The target is a PIN-like domain-containing protein from Stenotrophomonas.

Target sequence: MDMPLARNVVLIDYENVQPPSLKELAAPGFTVMVFVGASQARISMDVAEAIQALGSQGRYIRCHGSGPNALDFHIAFYIGELAAVDPKAYFHIISRDTGFDPLVAHLKSRGLQAGRCASVADLPMFRAARPKAAAAAAPAAKTVAPDARLMHLRDWLVRQDKARPGSTVALHNSISNLFQKTLAATEVNALVQQLQQNNWIVLDGNKVRYPLPA

Starting binder: QRPRTDEERQRLIEELMRYLREHGIEDPEEAFKIMLRAFAKMAEGGELTPEEERVLRLFEEFFRRLRQ

Co-folded model of the target and the binder:
């Protein structure tokens, strides 16, 4: 018998992130699901002890399927199902895989609360318990909105003048480097499309041209 | 709107993968990535490819049937 979800639902991509301890989650307000791939034969004793300590609020989800995306599919399916039952829950994906970020953005666009962190320690509630570190980590709470990223990119391109990237490859590399390689490939592509939609660049095969201001 | 058990969810995932294969999706897990790409395009106001539209339609059809 599955009981109501806690306020915070933590979904752990165990193939990507193998946390040394889940003890921070053994507290009121957490439901924890550890997603384990079909080829994963073993769970560390430390994780097993933590899940046991969570009792009814902690469990493993064995993911069927052998493809490289099987675990991601399971996580997304679970969030979709659980959000339909409890749309007030906050869904936390623990994974270093930024490929989850479009899912997170989609869930937020539907009015749901969701996020991705690379580790359990990076969850927002644990950063707030470290006031000095929370102040230093504040930039993660303000992800650059697409419009702000676009303006920053435009301003950078203006400053480059004659050093502007002349090929699509150079443009993609420059964008990735400008944002310190924090952007997924889809985000870089979206910025390029926005540059084109605003007529700030013209793509001609693998060439990039910069129209002159009228 | 009652919560499902994990066994029920696993069965539904298997049913969804079978549904996608029956409708010509050879790699259901890759179709999930196509769906995510479509969501990102919609958020940016971009147009979906026919493949992305088809994939989204199949997911929507499956979940609509699930709700009866």

All structures and binding outcomes here are computed predictions, untested by experiment.

## Round 1: Positions 39 and 42

The binder takes F to Y at position 39 and M to E at position 42. The predicted binding outlook is positive. Either ring at 39, in helix 2, rests against target H106, and neither residue at 42 holds a steady contact, so the contacts leave the gain unexplained. Both mutations enter the template, the best design so far.

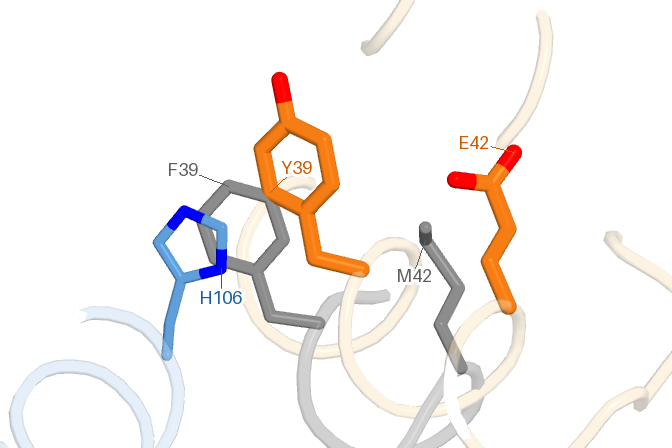
F to Y at 39 and M to E at 42 near target H106, with old side chains gray, new ones orange and target residues blue. Throughout, dashed lines are the polar contacts of just the one model drawn; the text goes by what most predictions agree on, which may be fewer bonds.

## Round 2: Positions 42 and 67

What E to M at position 42 and R to F at position 67 produce is weaker predicted binding. Neither position steadily touches the target, before or after. Trading exposed charges for greasy side chains may be unfavorable, but the contacts offer no explanation. The template stays.

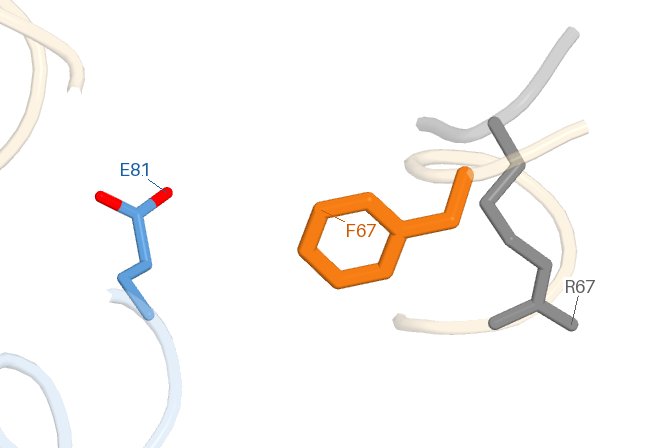
R to F at 67, with target E81.

## Round 3: Position 39

After Y to S at position 39, modelled binding deteriorates. Serine still touches target H106 and even adds a hydrogen bond, which suggests that the broad surface of a ring is worth more here. Y39 stays.

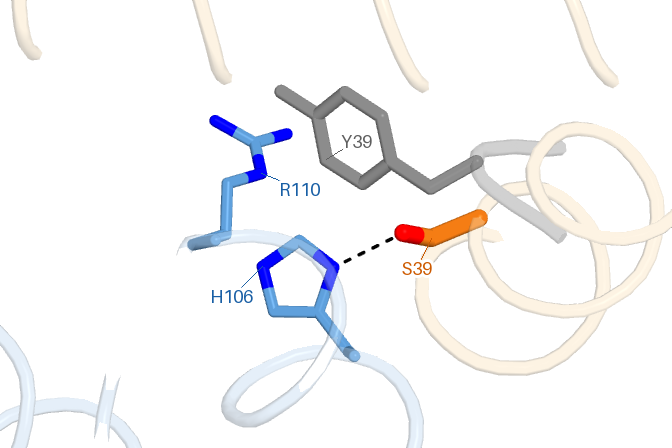
Y to S at 39, with target H106 and R110.

## Round 4: Positions 6 and 10

Here is the takeaway for D to F at position 6 and Q to D at position 10: predicted binding falls sharply. In the template's helix 1, D6 forms a salt bridge with target R59 and a hydrogen bond with Y78, while Q10 hydrogen-bonds to target H74 and the R62 backbone. The variant cannot be placed reliably, plausibly because phenylalanine lacks polar groups and aspartate is shorter than glutamine. Both are dropped.

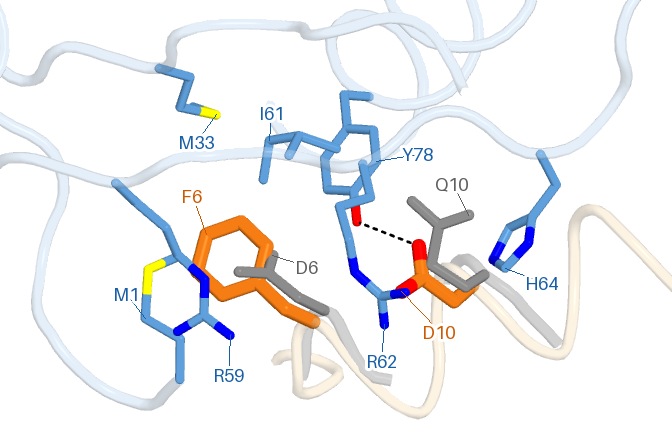
D to F at 6 and Q to D at 10, with target R59, R62 and Y78.

## Round 5: Position 33

Against the template, K to N at position 33 likely loses on binding. Lysine reaches from helix 2 to lie against target N69 and pair with D72. Short, neutral asparagine only grazes N69, so the lost salt bridge probably matters. K33 stays.

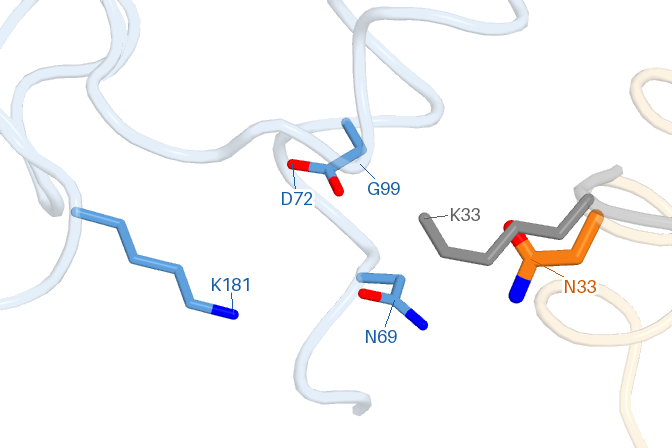
K to N at 33, with target N69 and D72.

## Round 6: Positions 32 and 36

With F to V at position 32 and L to F at position 36 in place, predicted binding is much stronger than the template's. Position 32 goes from touching target F73 and A76 to D72 and F73. One helical turn along, position 36 goes from target P102 and L103 to A76, F100 and L103. Binder L20 also gains target F73, and Y39 gains L103.

Shrinking one side chain may let its enlarged neighbor settle into this hydrophobic patch, though neither mutation is tested alone. Both join the template.

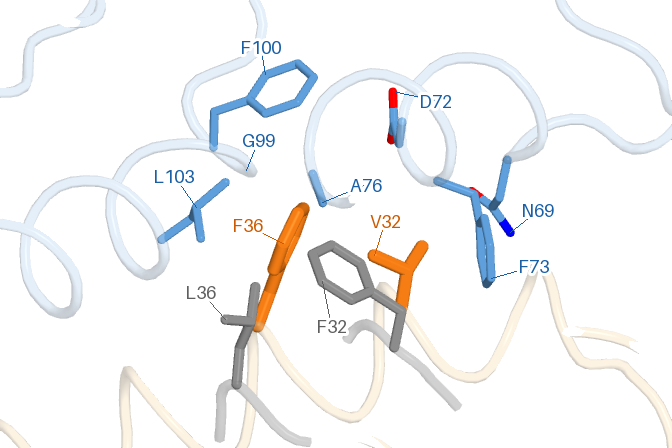
F to V at 32 and L to F at 36, with target F73, A76, F100 and L103.

## Round 7: Positions 12 and 40

For L to F at position 12 and A to L at position 40, the predicted binding outlook is strongly negative. L12 lies against target F77 and A40 against P102. With both enlarged, no trustworthy binding arrangement emerges, perhaps because of crowding at either site. The template stays.

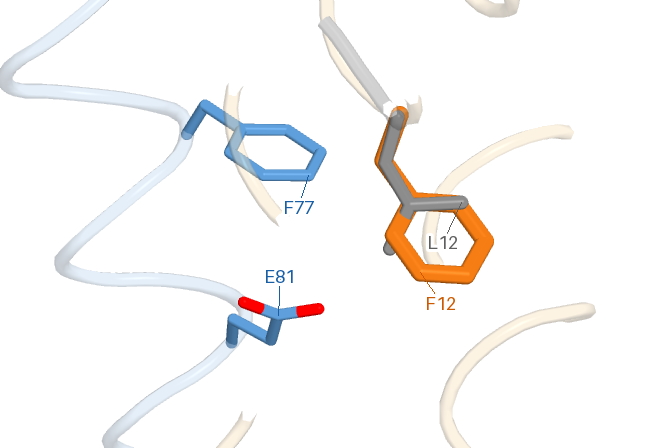
L to F at 12, with target F77 and E81.

## Round 8: Positions 36 and 40

F to Q at position 36 and A to Y at position 40 produce far weaker modelled binding. Polar glutamine touches target P102 and L103 but gives up A76 and F100. Y40 meets target A105 instead of P102, and binder Y39 loses P102 and L103. Removing one ring and adding bulk nearby seems to unseat this end of helix 2. Neither is kept.

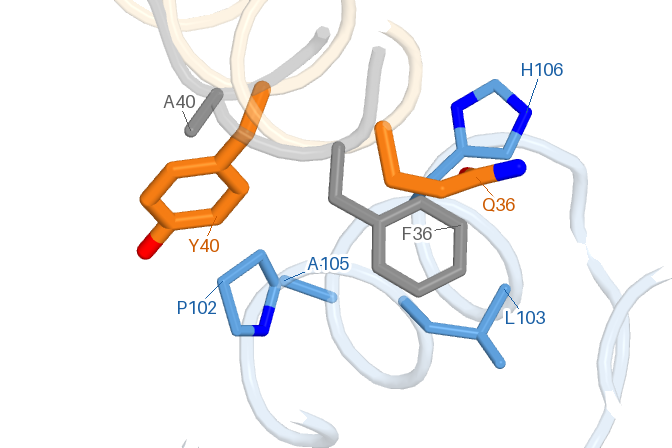
F to Q at 36 and A to Y at 40, with target P102, L103 and A105, the old binder laid onto the new pose.

## Round 9: Positions 17 and 39

After M to A at position 17 and Y to H at position 39, computed binding deteriorates greatly. Methionine lies against target F73, which alanine scarcely reaches. Histidine keeps target H106 but loses tyrosine's contacts with P102 and L103. Either loss of hydrophobic cover could be responsible, and both mutations are dropped.

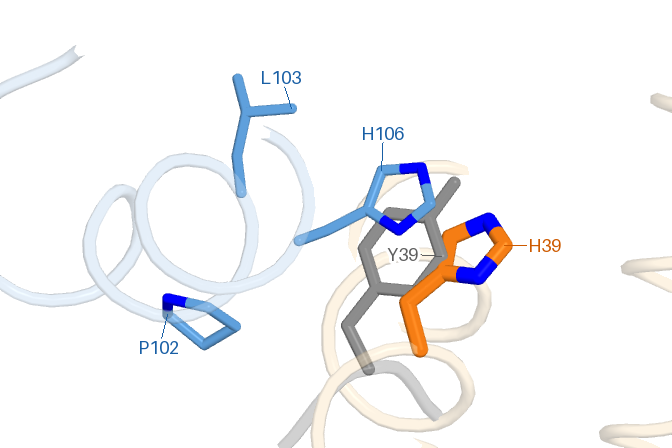
Y to H at 39, with target P102, L103 and H106.

## Round 10: Positions 28 and 63

The takeaway for P to D at position 28 and F to E at position 63 is that predicted binding drops steeply. Position 28 only brushes the target in either form. In helix 3, F63 covers target F77, G80 and E81, whereas glutamate holds no steady contact. The binder shifts, bringing its E29 near the like-charged target D72. An acid probably suits neither the F77 ring nor neighboring E81. The template stays.

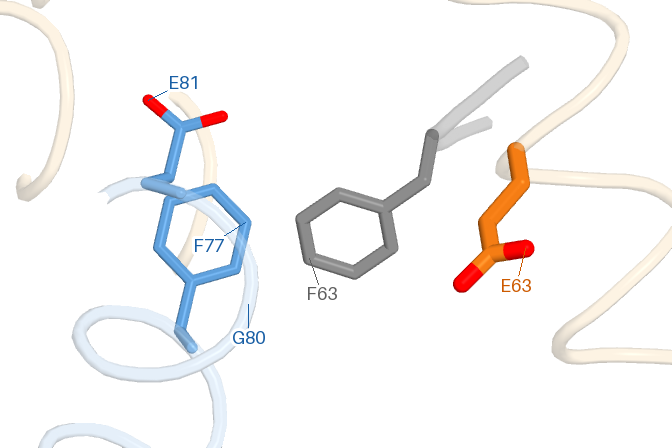
F to E at 63, with target F77, G80 and E81.

## Round 11: Position 30

Against the template, E to G at position 30 likely wins on binding. Glutamate's hydrogen bond to target N69 gives way to a faint touch, while binder Q10 gains contact with target H64. Glycine may let helix 2 settle differently, but the contacts do not clearly explain the gain. G30 joins the template.

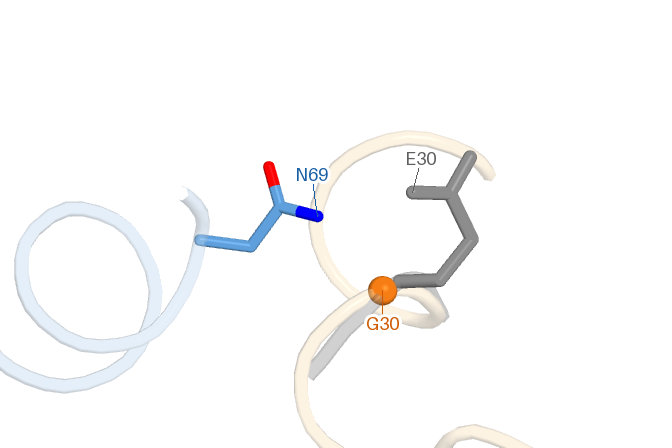
E to G at 30, with target N69.

## Round 12: Positions 12 and 13

With L to G at position 12 and I to F at position 13, modelled binding is far weaker than the template's. Glycine nearly abandons target F77, while F13 touches the same F73, H74 and F77 as isoleucine. Binder D6 and Q10 lose their hydrogen bonds to target Y78 and H74, suggesting that a gap beside a bulge disturbs helix 1. Neither is kept.

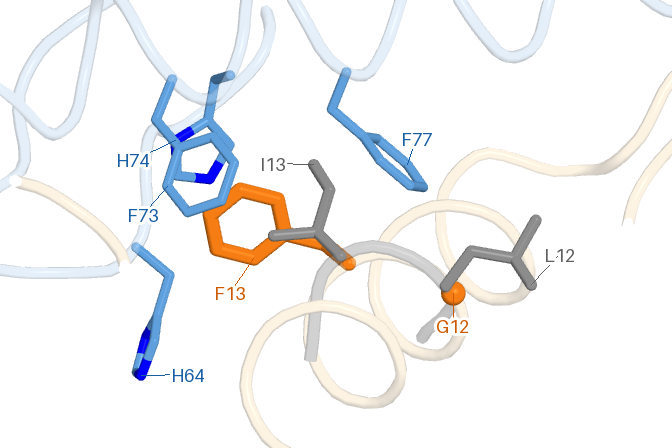
L to G at 12 and I to F at 13, with target F73, H74 and F77, the old binder laid onto the new pose.

## Round 13: Position 32

For V to R at position 32, the predicted binding outlook is very poor. Arginine keeps valine's contacts with target D72 and F73 and adds a salt bridge to D72. However, binder L16 loses target F77, L20 loses F73, and E29 loses its hydrogen bond to the G67 backbone. The long, charged side chain apparently costs more in fit than the bridge repays. V32 stays.

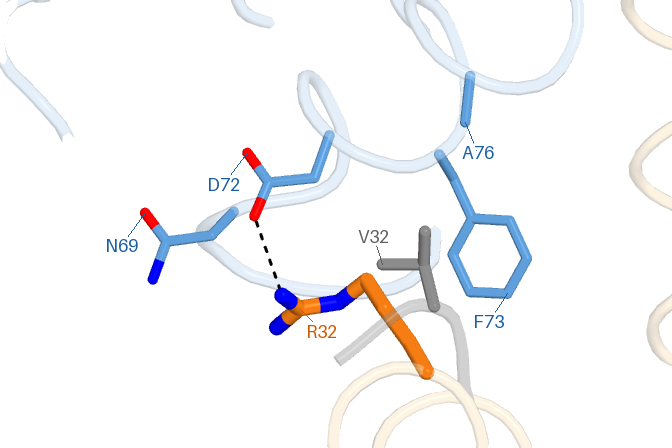
V to R at 32, with target D72 and F73.

## Round 14: Positions 6 and 36

What D to E at position 6 and F to L at position 36 produce is much weaker predicted binding. The longer acid keeps target Y78 but loses I61 and the R59 salt bridge, so charge alone seems insufficient. Leucine retains only target L103, leaving A76 and F100. Either could account for the fall, and the template stays.

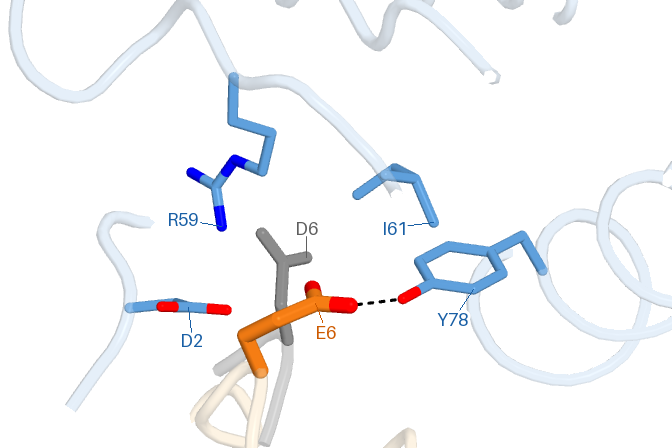
D to E at 6, with target R59, I61 and Y78, the old binder laid onto the new pose.

## Round 15: Positions 29 and 39

After E to N at position 29 and Y to Q at position 39, computed binding deteriorates sharply. Position 29 still touches target N69 and A70, but its hydrogen bond moves from the G67 backbone to that of S66. Glutamine, like histidine earlier, keeps only target H106. Lost cover of P102 and L103 may again contribute. Both are dropped.

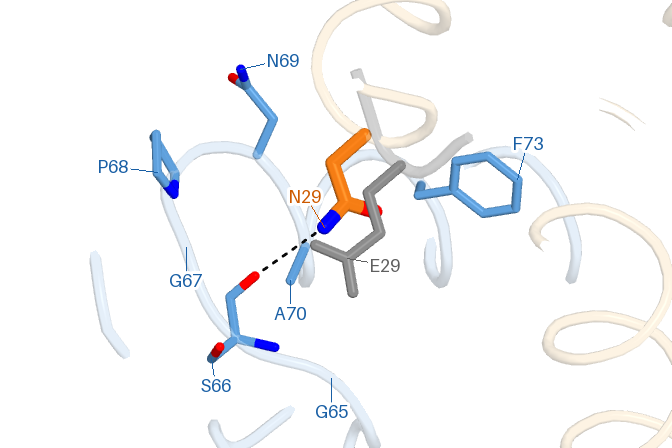
E to N at 29, with target S66, G67, N69 and A70.

## Round 16: Positions 10 and 63

The takeaway for Q to N at position 10 and F to W at position 63 is that predicted binding declines. Asparagine loses glutamine's hydrogen bonds to target R62 and H74 and its contact with H64. Tryptophan keeps target F77 and adds E81, so the shorter amide is the likelier cause. Neither is kept.

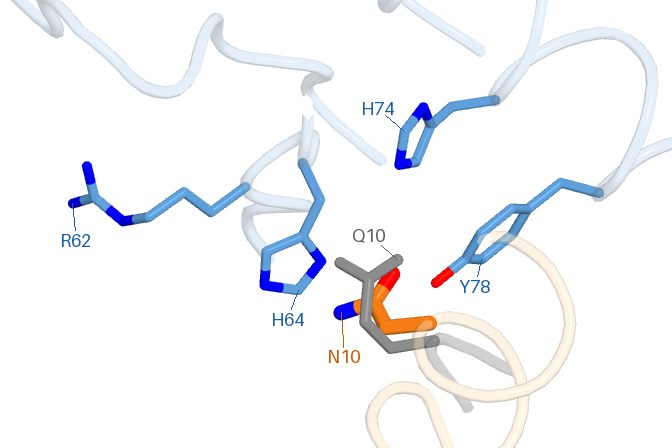
Q to N at 10, with target R62, H64 and H74.

## What this target wants

The best design is the template from round 11, carrying G30, V32, F36, Y39 and E42, and it is predicted to bind far better than the starting binder.

Final binder: QRPRTDEERQRLIEELMRYLREHGIEDPEGAVKIMFRAYAKEAEGGELTPEEERVLRLFEEFFRRLRQ

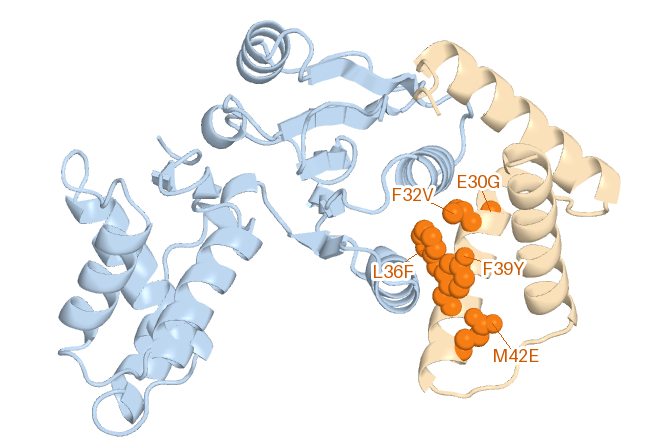
The final complex, with the target pale blue, the binder pale orange and side chains that differ from the start as orange spheres.

The predictions favor hydrophobic cover of target F73 and F77, supplied by binder L12, I13, L16, M17, L20, F59 and F63. Along helix 2, they favor compact V32 beside aromatic F36, which reaches target A76, F100 and L103. Y39 spans target P102, L103 and H106, with small A40 alongside.

Around this core, they favor polar side chains of the right length: binder D6 for target R59 and Y78, Q10 for H74 and the R62 backbone, E29 for the G67 backbone, and K33 for D72. Glycine is preferred to glutamate at position 30.

They disfavor arginine at 32, asparagine at 33 and serine at 39. Paired mutations also warn, less conclusively, against added bulk at 40, a shorter side chain at 10, and losing the rings at 36 or 63. An added hydrogen bond or salt bridge does not improve predicted binding here when it costs close hydrophobic fit.